Biochemist: The target is the YopX protein from Janthinobacterium: MTASIVAATFIASEGEYLEAVIEVGGQRLHVMDEFGGAQMAAGTQVQLELWPMPGELDDWDAIFRANPGREQGLRRLDGWRYLALGVVTQVDPVICDCGLLQLENPFTTHDARCVGAYVGVTVARLDACLA

The starting design is a nanobody, numbered sequentially: QVQLVETGGGLVQPGGSLRLSCTASGFTVGESGMNWVRQAPGKGLEWLSGISPDGGRTYYVDSVKGRFTISRDNAKNTLYLQMNSLQPDDTAVYFCARIVRRTGSELRIEIYWGQGTQVTVSS

Folding the sequences together gives this model.
């Protein structure tokens, strides 16, 4: 199990639900604050582990349909949810390079022909803790 | 035991048409979602089109919508891809694919596909 380690800037705490807004590589991310962001000044730079929580499962061929643009990145869906768009760079374990995030085993396969495939995977929430 | 055999590829001029076939054995094509994918030289796998198990839904990547049509003939256990208005960028090896989810506590995809059929679009 592997988190993506990012250099982030703390932007703000949101309301009452432990939501923090951070900036990573020029993109604002809404994350579950497990790093003490509420005690930080805006602009504080921190190294964070981002832990993607699994989203709801659809038909597995849907993950290949979810990235027709062959993109690498994160697209906020609603609330805490993200669509992680990326390319499979290896199998056993599957690594999906989504730009800011490297997802380990968002699904599993032994078929090396999946290397180079573009996929989209729903992430229910990003949890952030100190690296 | 599961086998998929793609046929119908070839050399065609821009604007031409081809019909690819995929004959399945070891399972019935109507029992699972079926897909067409391709791989251009030096590029990664690209998903193109899918058809649901009940045949009620078909799906296409934007670059082939209106030009490609997925269909199947359950009596012949065969999947088809009609490709019209072919362009040089369609040059690739084309594979039919069965993608299944394994049950259990761990999420796992298994992909069954054949050796593919070459499509070359060139003047």
């Amino acid at each position: 199990m592997t988190a993506s380690i990012v250099a982030a800037t703390f932007i703000a705490s949101e309301g009452e639900y432990l939501e923090a807004v951070i900036e990573v590589g020029g993109q604002r991310l809404h994350v579950m604050d497990e790093f003490g962001g509420a005690q930080m000044a805006a602009g504080t730079q921190v190294q964070l582990e981002l832990w993607p929580m699994p989203g709801e499962l659809d038909d597995w061929d849907a993950i290949f349909r979810a990235n027709p643009g062959r993109e690498q990145g994160l697209r906020r869906l609603d609330g805490w949810r993200y669509l992680a768009l990326g390319v499979v760079t290896q199998v056993d374990p599957v690594i999906c390079d989504c730009g800011l995030l490297q997802l380990e085993n968002p699904f599993t396969t032994h078929d090396a022909r999946c290397v180079g495939a573009y996929v989209g995977v729903t992430v229910a929430r990003l949890d952030a803790c100190l690296a | 035991q599961v086998q998929l055999v793609e046929t119908g590829g070839g050399l065609v001029q821009p604007g031409g048409s081809l019909r690819l076939s995929c004959t399945a054995s070891g399972f019935t094509v109507g029992e699972s979602g079926m897909n067409w994918v391709r791989q251009a030289p030096g590029k990664g796998l690209e998903w193109l089109s899918g058809i649901s198990p009940d045949g009620g839904r078909t799906y296409y990547v934007d670059s082939v919508k209106g030009r490609f049509t997925i269909s199947r003939d359950n009596a012949k256990n065969t999947l088809y891809l009609q490709m019209n208005s072919l362009q040089p960028d369609d040059t690739a090896v084309y594979f039919c694919a069965r993608i299944v989810r394994r049950t259990g506590s761990e999420l796992r995809i298994e992909i069954y596909w054949g050796q593919g059929t070459q499509v070359t679009v060139s003047s």

How does it sit?

Structural biologist: Its CDR3 residues Ile99, Ile109 and Ile111 cover a hydrophobic patch formed by target Trp60, Ile63, Phe64 and Phe107. From the framework, Trp47 rests against target Phe64 and Arg65, and Trp113 meets target Asp111 and Arg113. All structures and outcomes here are computed, and none is measured.

Biochemist: What does I99K do?

Structural biologist: Binder Ile99 lies against target Trp60 and Phe64. The variant ranks far lower and has no reliable pose, probably because lysine brings a charge into a nonpolar contact.

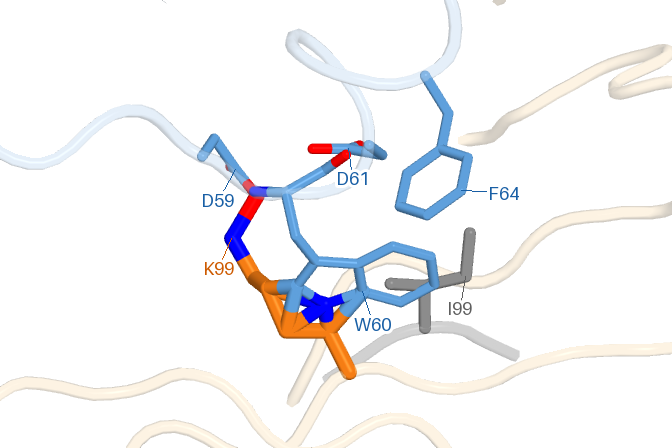
I99K beside target Trp60 and Phe64, with the old side chain gray, the new one orange and target residues blue. Dashes in these pictures mark polar contacts in a single prediction; the text goes by what most predictions agree on, which may be fewer bonds.

Biochemist: And I109E with I111L?

Structural biologist: Binder Ile109 contacts target Trp60, Ile63 and Phe107 and pairs with the backbone of Thr108, while binder Ile111 meets target Phe64. The pair ranks lower, with no dependable placement. Burying glutamate is a plausible cause, but the two effects cannot be separated.

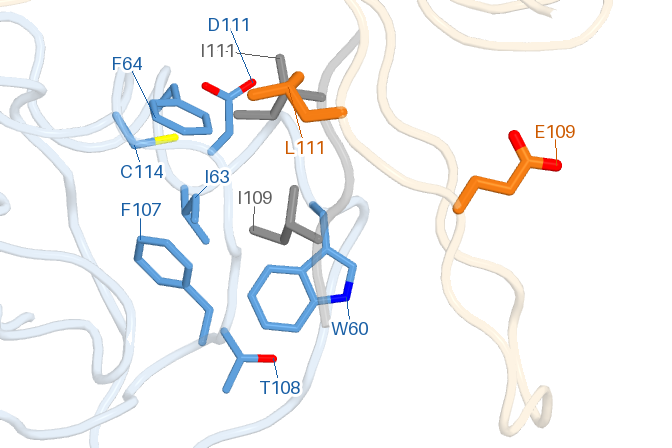
I109E and I111L laid onto the earlier pose, near target Trp60, Phe64 and Phe107.

Biochemist: What about R108S with I109N?

Structural biologist: In CDR3, Arg108 only grazes target Thr108, while its neighbor Ile109 sits on the hydrophobic patch. This variant is inferior by the score, and its pose is uncertain. Losing the isoleucine's packing may be responsible, though serine could contribute.

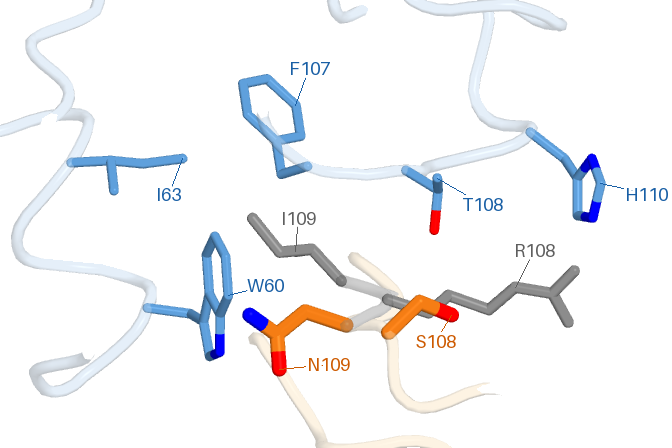
R108S and I109N laid onto the earlier pose, near target Ile63, Phe107 and Thr108.

Biochemist: How does L107P fare?

Structural biologist: Leu107, in CDR3, leans on target Leu57 and Trp60. Proline ranks higher, so this becomes the current lead. It merely brushes target Leu57, so contacts don't explain the gain; perhaps it restrains the loop in a useful shape.

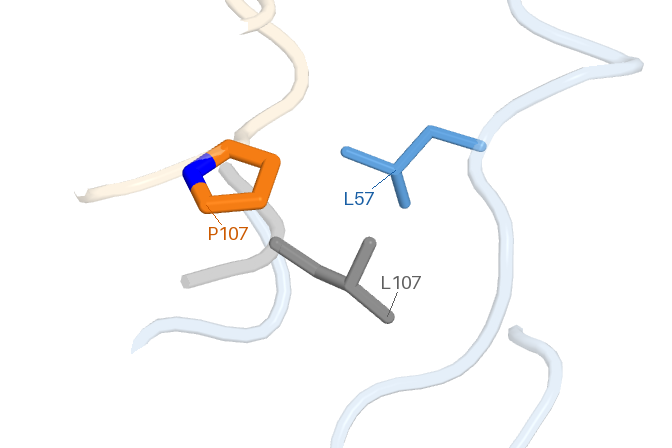
L107P near target Leu57, with the old binder laid onto the new pose.

Biochemist: And R108H on that background?

Structural biologist: Binder Arg108 skims target Leu57 and Thr108. The substitution is predicted to be neutral and is not kept. Histidine has only a glancing contact with target Thr108, suggesting that neither side chain contributes much.

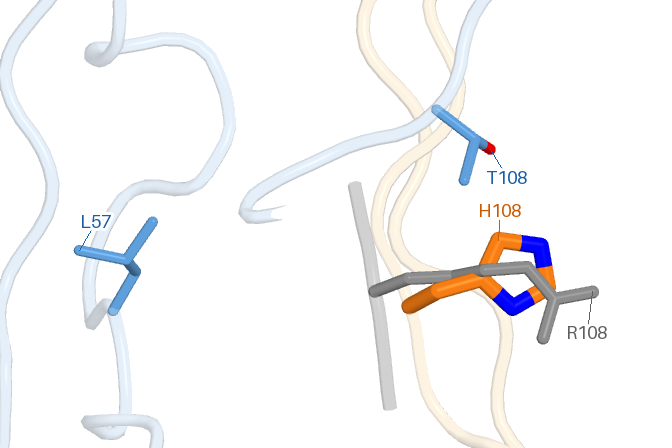
R108H beside target Leu57 and Thr108.

Biochemist: What happens with G33A?

Structural biologist: Gly33, in CDR1, hardly reaches target Trp60 and Asp61. The variant ranks about level with the current lead, which stays. Alanine packs against both residues, and binder Leu45 meets target Cys114, but the added contact brings no evident benefit.

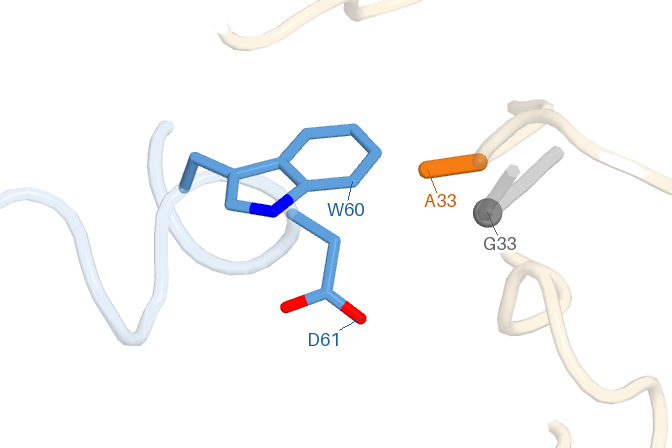
G33A beside target Trp60 and Asp61.

Biochemist: What about R108N?

Structural biologist: This again replaces the arginine skimming target Leu57 and Thr108. Predicted affinity is higher, and the substitution joins L107P in the current lead. Asparagine makes no persistent contact itself. However, binder Arg101 trades packing against target Trp60 for a salt bridge with Glu56, and binder Pro107 settles against target Asn105 and Phe107. The benefit may therefore come from how the loop sits.

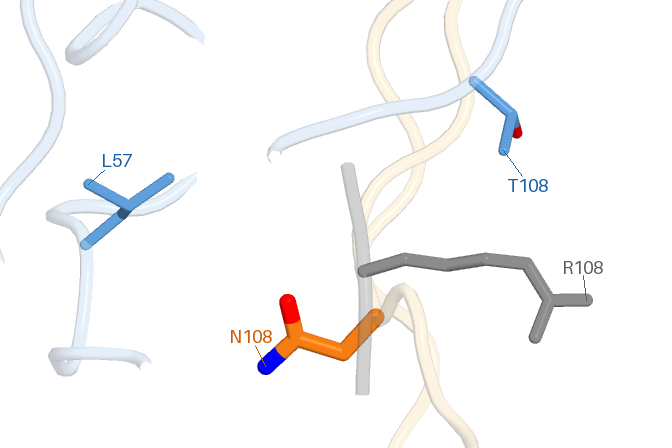
R108N beside target Leu57 and Thr108.

Biochemist: And I109P?

Structural biologist: Binder Ile109 now touches target Leu57, Ile63 and Phe107 and pairs with the Thr108 backbone. Proline ranks lower. It retains target Phe107 and backbone bonding to Thr108 but loses Leu57 and Ile63, and binder Arg101 loses its salt bridge. The ring probably covers the patch less well.

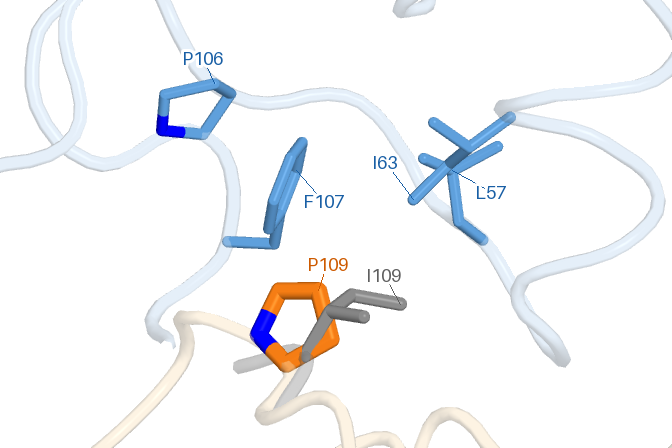
I109P among target Leu57, Ile63 and Phe107.

Biochemist: How about G33F with N35Y?

Structural biologist: Both CDR1 residues lightly touch target Trp60, and binder Asn35 also grazes target Asp61. Together the substitutions are predicted to be strongly deleterious. No reliable pose emerges; there may be too little room for two aromatic rings.

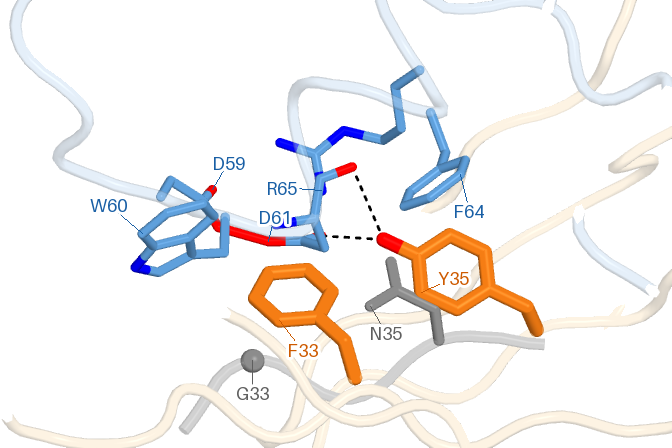
G33F and N35Y near target Trp60, Asp61 and Phe64.

Biochemist: What does I111T do?

Structural biologist: Binder Ile111 lies against target Phe64 and Phe107, and its backbone hydrogen-bonds to target Thr108 and Thr109. Predicted affinity is far lower, and the binder cannot be placed with confidence. Threonine keeps the branching but is probably too small and polar for those phenylalanines.

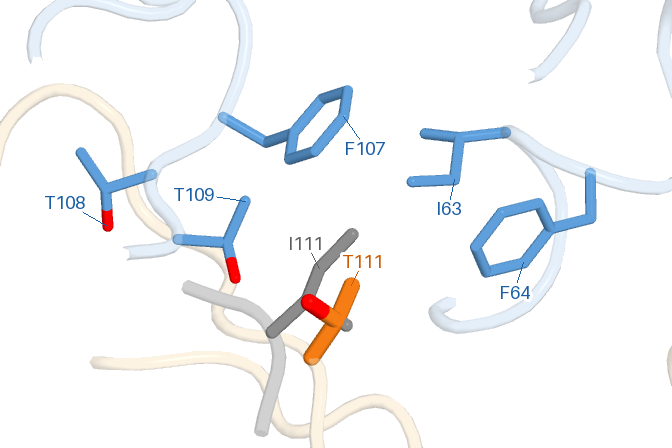
I111T beside target Phe64, Phe107, Thr108 and Thr109.

Biochemist: And P107D?

Structural biologist: Binder Pro107 rests on target Asn105, Phe107 and Thr108. Aspartate is inferior by the score. It finds no lasting contact, and the salt bridge to target Glu56 disappears, as does binder Ile111's backbone pairing. That fits proline both packing and shaping the loop.

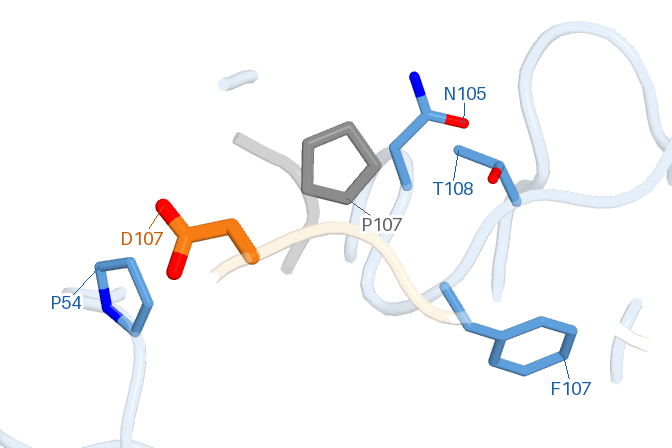
P107D near target Asn105, Phe107 and Thr108.

Biochemist: What about I51V with G55D?

Structural biologist: Both are in CDR2, where Ile51 just brushes target Trp60 and Gly55 has no stable contact. The variant ranks far higher, and both substitutions enter the current lead. Val51 only grazes target Asp61, and Asp55 has no steady partner. Elsewhere, binder Ser52 gains a hydrogen bond to target Asp61, while binder Asn35 and Leu45 pack against target Phe64 and Gly116, respectively. The effect looks indirect, and neither substitution can be credited alone.

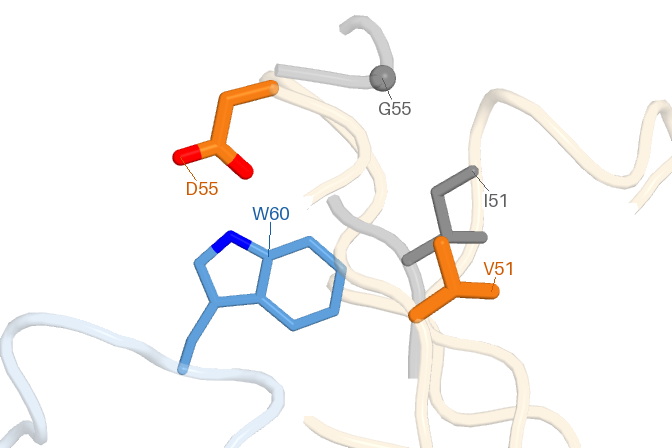
I51V and G55D shown with target Trp60.

Biochemist: How does N108K compare?

Structural biologist: In the current lead, Asn108 hydrogen-bonds to target Glu56. Lysine is predicted to be deleterious. It only skims target Leu57, and binder Arg101 loses its salt bridge. As with arginine here, a long cationic side chain may disturb the arrangement around target Glu56.

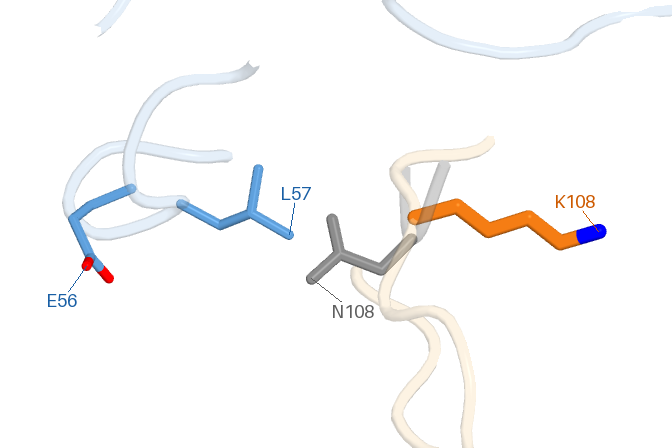
N108K beside target Glu56 and Leu57.

Biochemist: And R101V with P107L?

Structural biologist: Binder Arg101 bridges to target Glu56 and leans on Trp60; binder Pro107 meets target Asn105, Phe107 and Thr108. The pair is far inferior by the score. The pose shifts, with valine against target Asp59 and Trp60, and leucine against target Leu57 and Phe107. Losing the salt bridge and the proline's restraint could both matter.

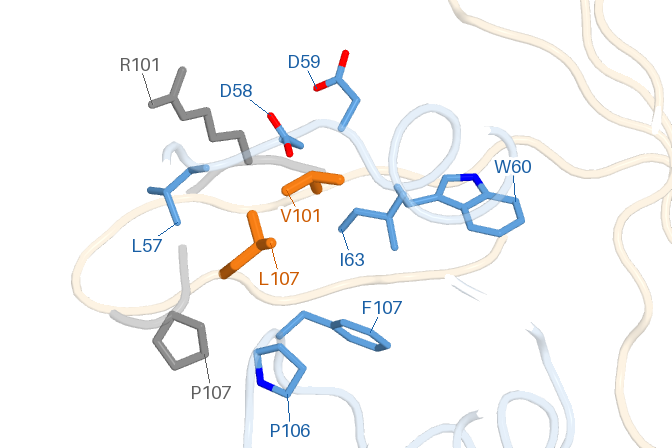
R101V and P107L near target Leu57, Asp59, Trp60 and Phe107.

Biochemist: What happens with I99L?

Structural biologist: Binder Ile99 now contacts target Trp60, Asp61, Ile63 and Phe64. Leucine ranks far lower. It keeps all of these but Ile63, while binder Ala97 leaves target Phe64 and the salt bridge breaks. Shape apparently matters here as well as hydrophobicity.

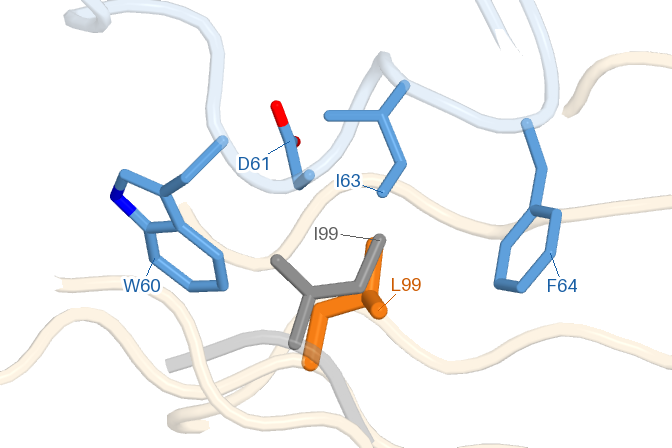
I99L among target Trp60, Asp61, Ile63 and Phe64.

Biochemist: And I111Y?

Structural biologist: Binder Ile111 still sits against target Phe64 and Phe107. With tyrosine, predicted affinity is far lower, and there is no trustworthy pose. Taken with threonine, this suggests a site suited to a medium-sized nonpolar side chain.

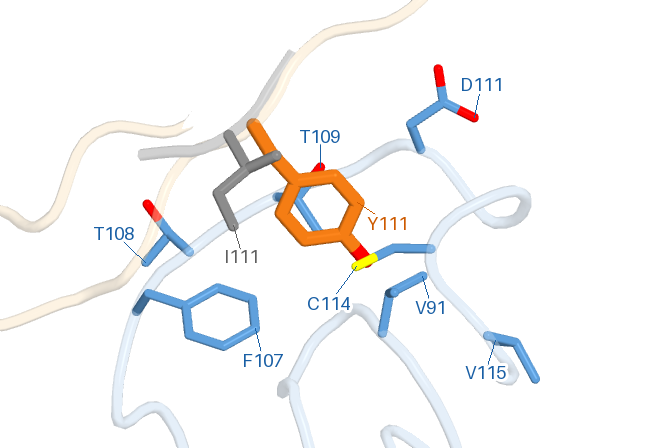
I111Y laid onto the earlier pose, near target Phe107, Thr108 and Thr109.

Biochemist: What does I109N do alone?

Structural biologist: Binder Ile109 covers target Trp60, Ile63 and Phe107 and pairs with the Thr108 backbone. The substitution is predicted to be strongly deleterious. Backbone pairing survives, but the pose moves and asparagine lies against target Leu57 instead. A polar amide seems a poor match for the patch.

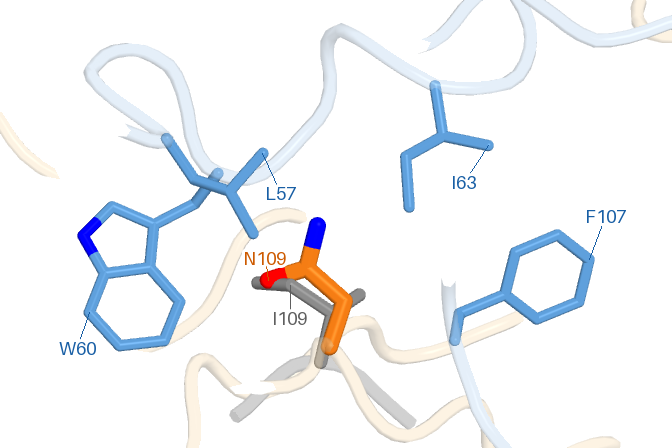
I109N among target Leu57, Trp60, Ile63 and Phe107.

Biochemist: Which design ranks highest overall?

Structural biologist: The one carrying I51V, G55D, L107P and R108N, which ranks far above the start: QVQLVETGGGLVQPGGSLRLSCTASGFTVGESGMNWVRQAPGKGLEWLSGVSPDDGRTYYVDSVKGRFTISRDNAKNTLYLQMNSLQPDDTAVYFCARIVRRTGSEPNIEIYWGQGTQVTVSS

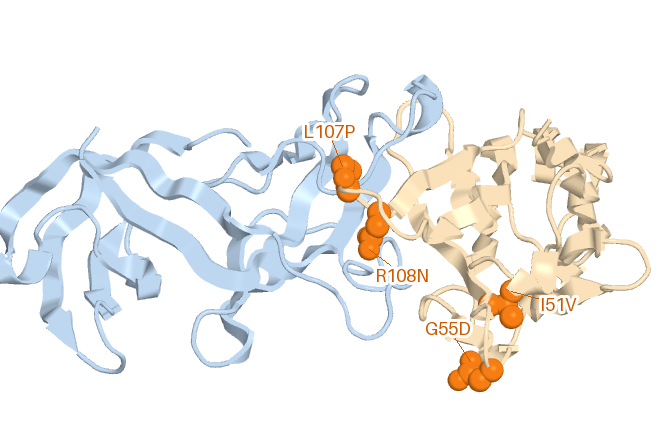
The whole final complex, with the target pale blue, the binder pale orange and side chains that differ from the start as orange spheres.

Biochemist: So what does this target want from a binder?

Structural biologist: The predictions favor isoleucines at binder positions 99, 109 and 111, covering target Trp60, Ile63, Phe64 and Phe107, with the CDR3 backbone bonded to target Thr108 and Thr109. They also favor proline at binder position 107, and binder Arg101 and Asn108 engaging target Glu56. In CDR2 they prefer Val51 and Asp55 together, accompanied by a hydrogen bond from Ser52 to target Asp61. Framework Leu45, Trp47 and Trp113 extend the modelled interface, though no variant tests them.

They disfavor charged or polar replacements for the three isoleucines, and even leucine at 99 or proline at 109. The same goes for aspartate at binder position 107, long cationic side chains at 108, and paired aromatics at 33 and 35.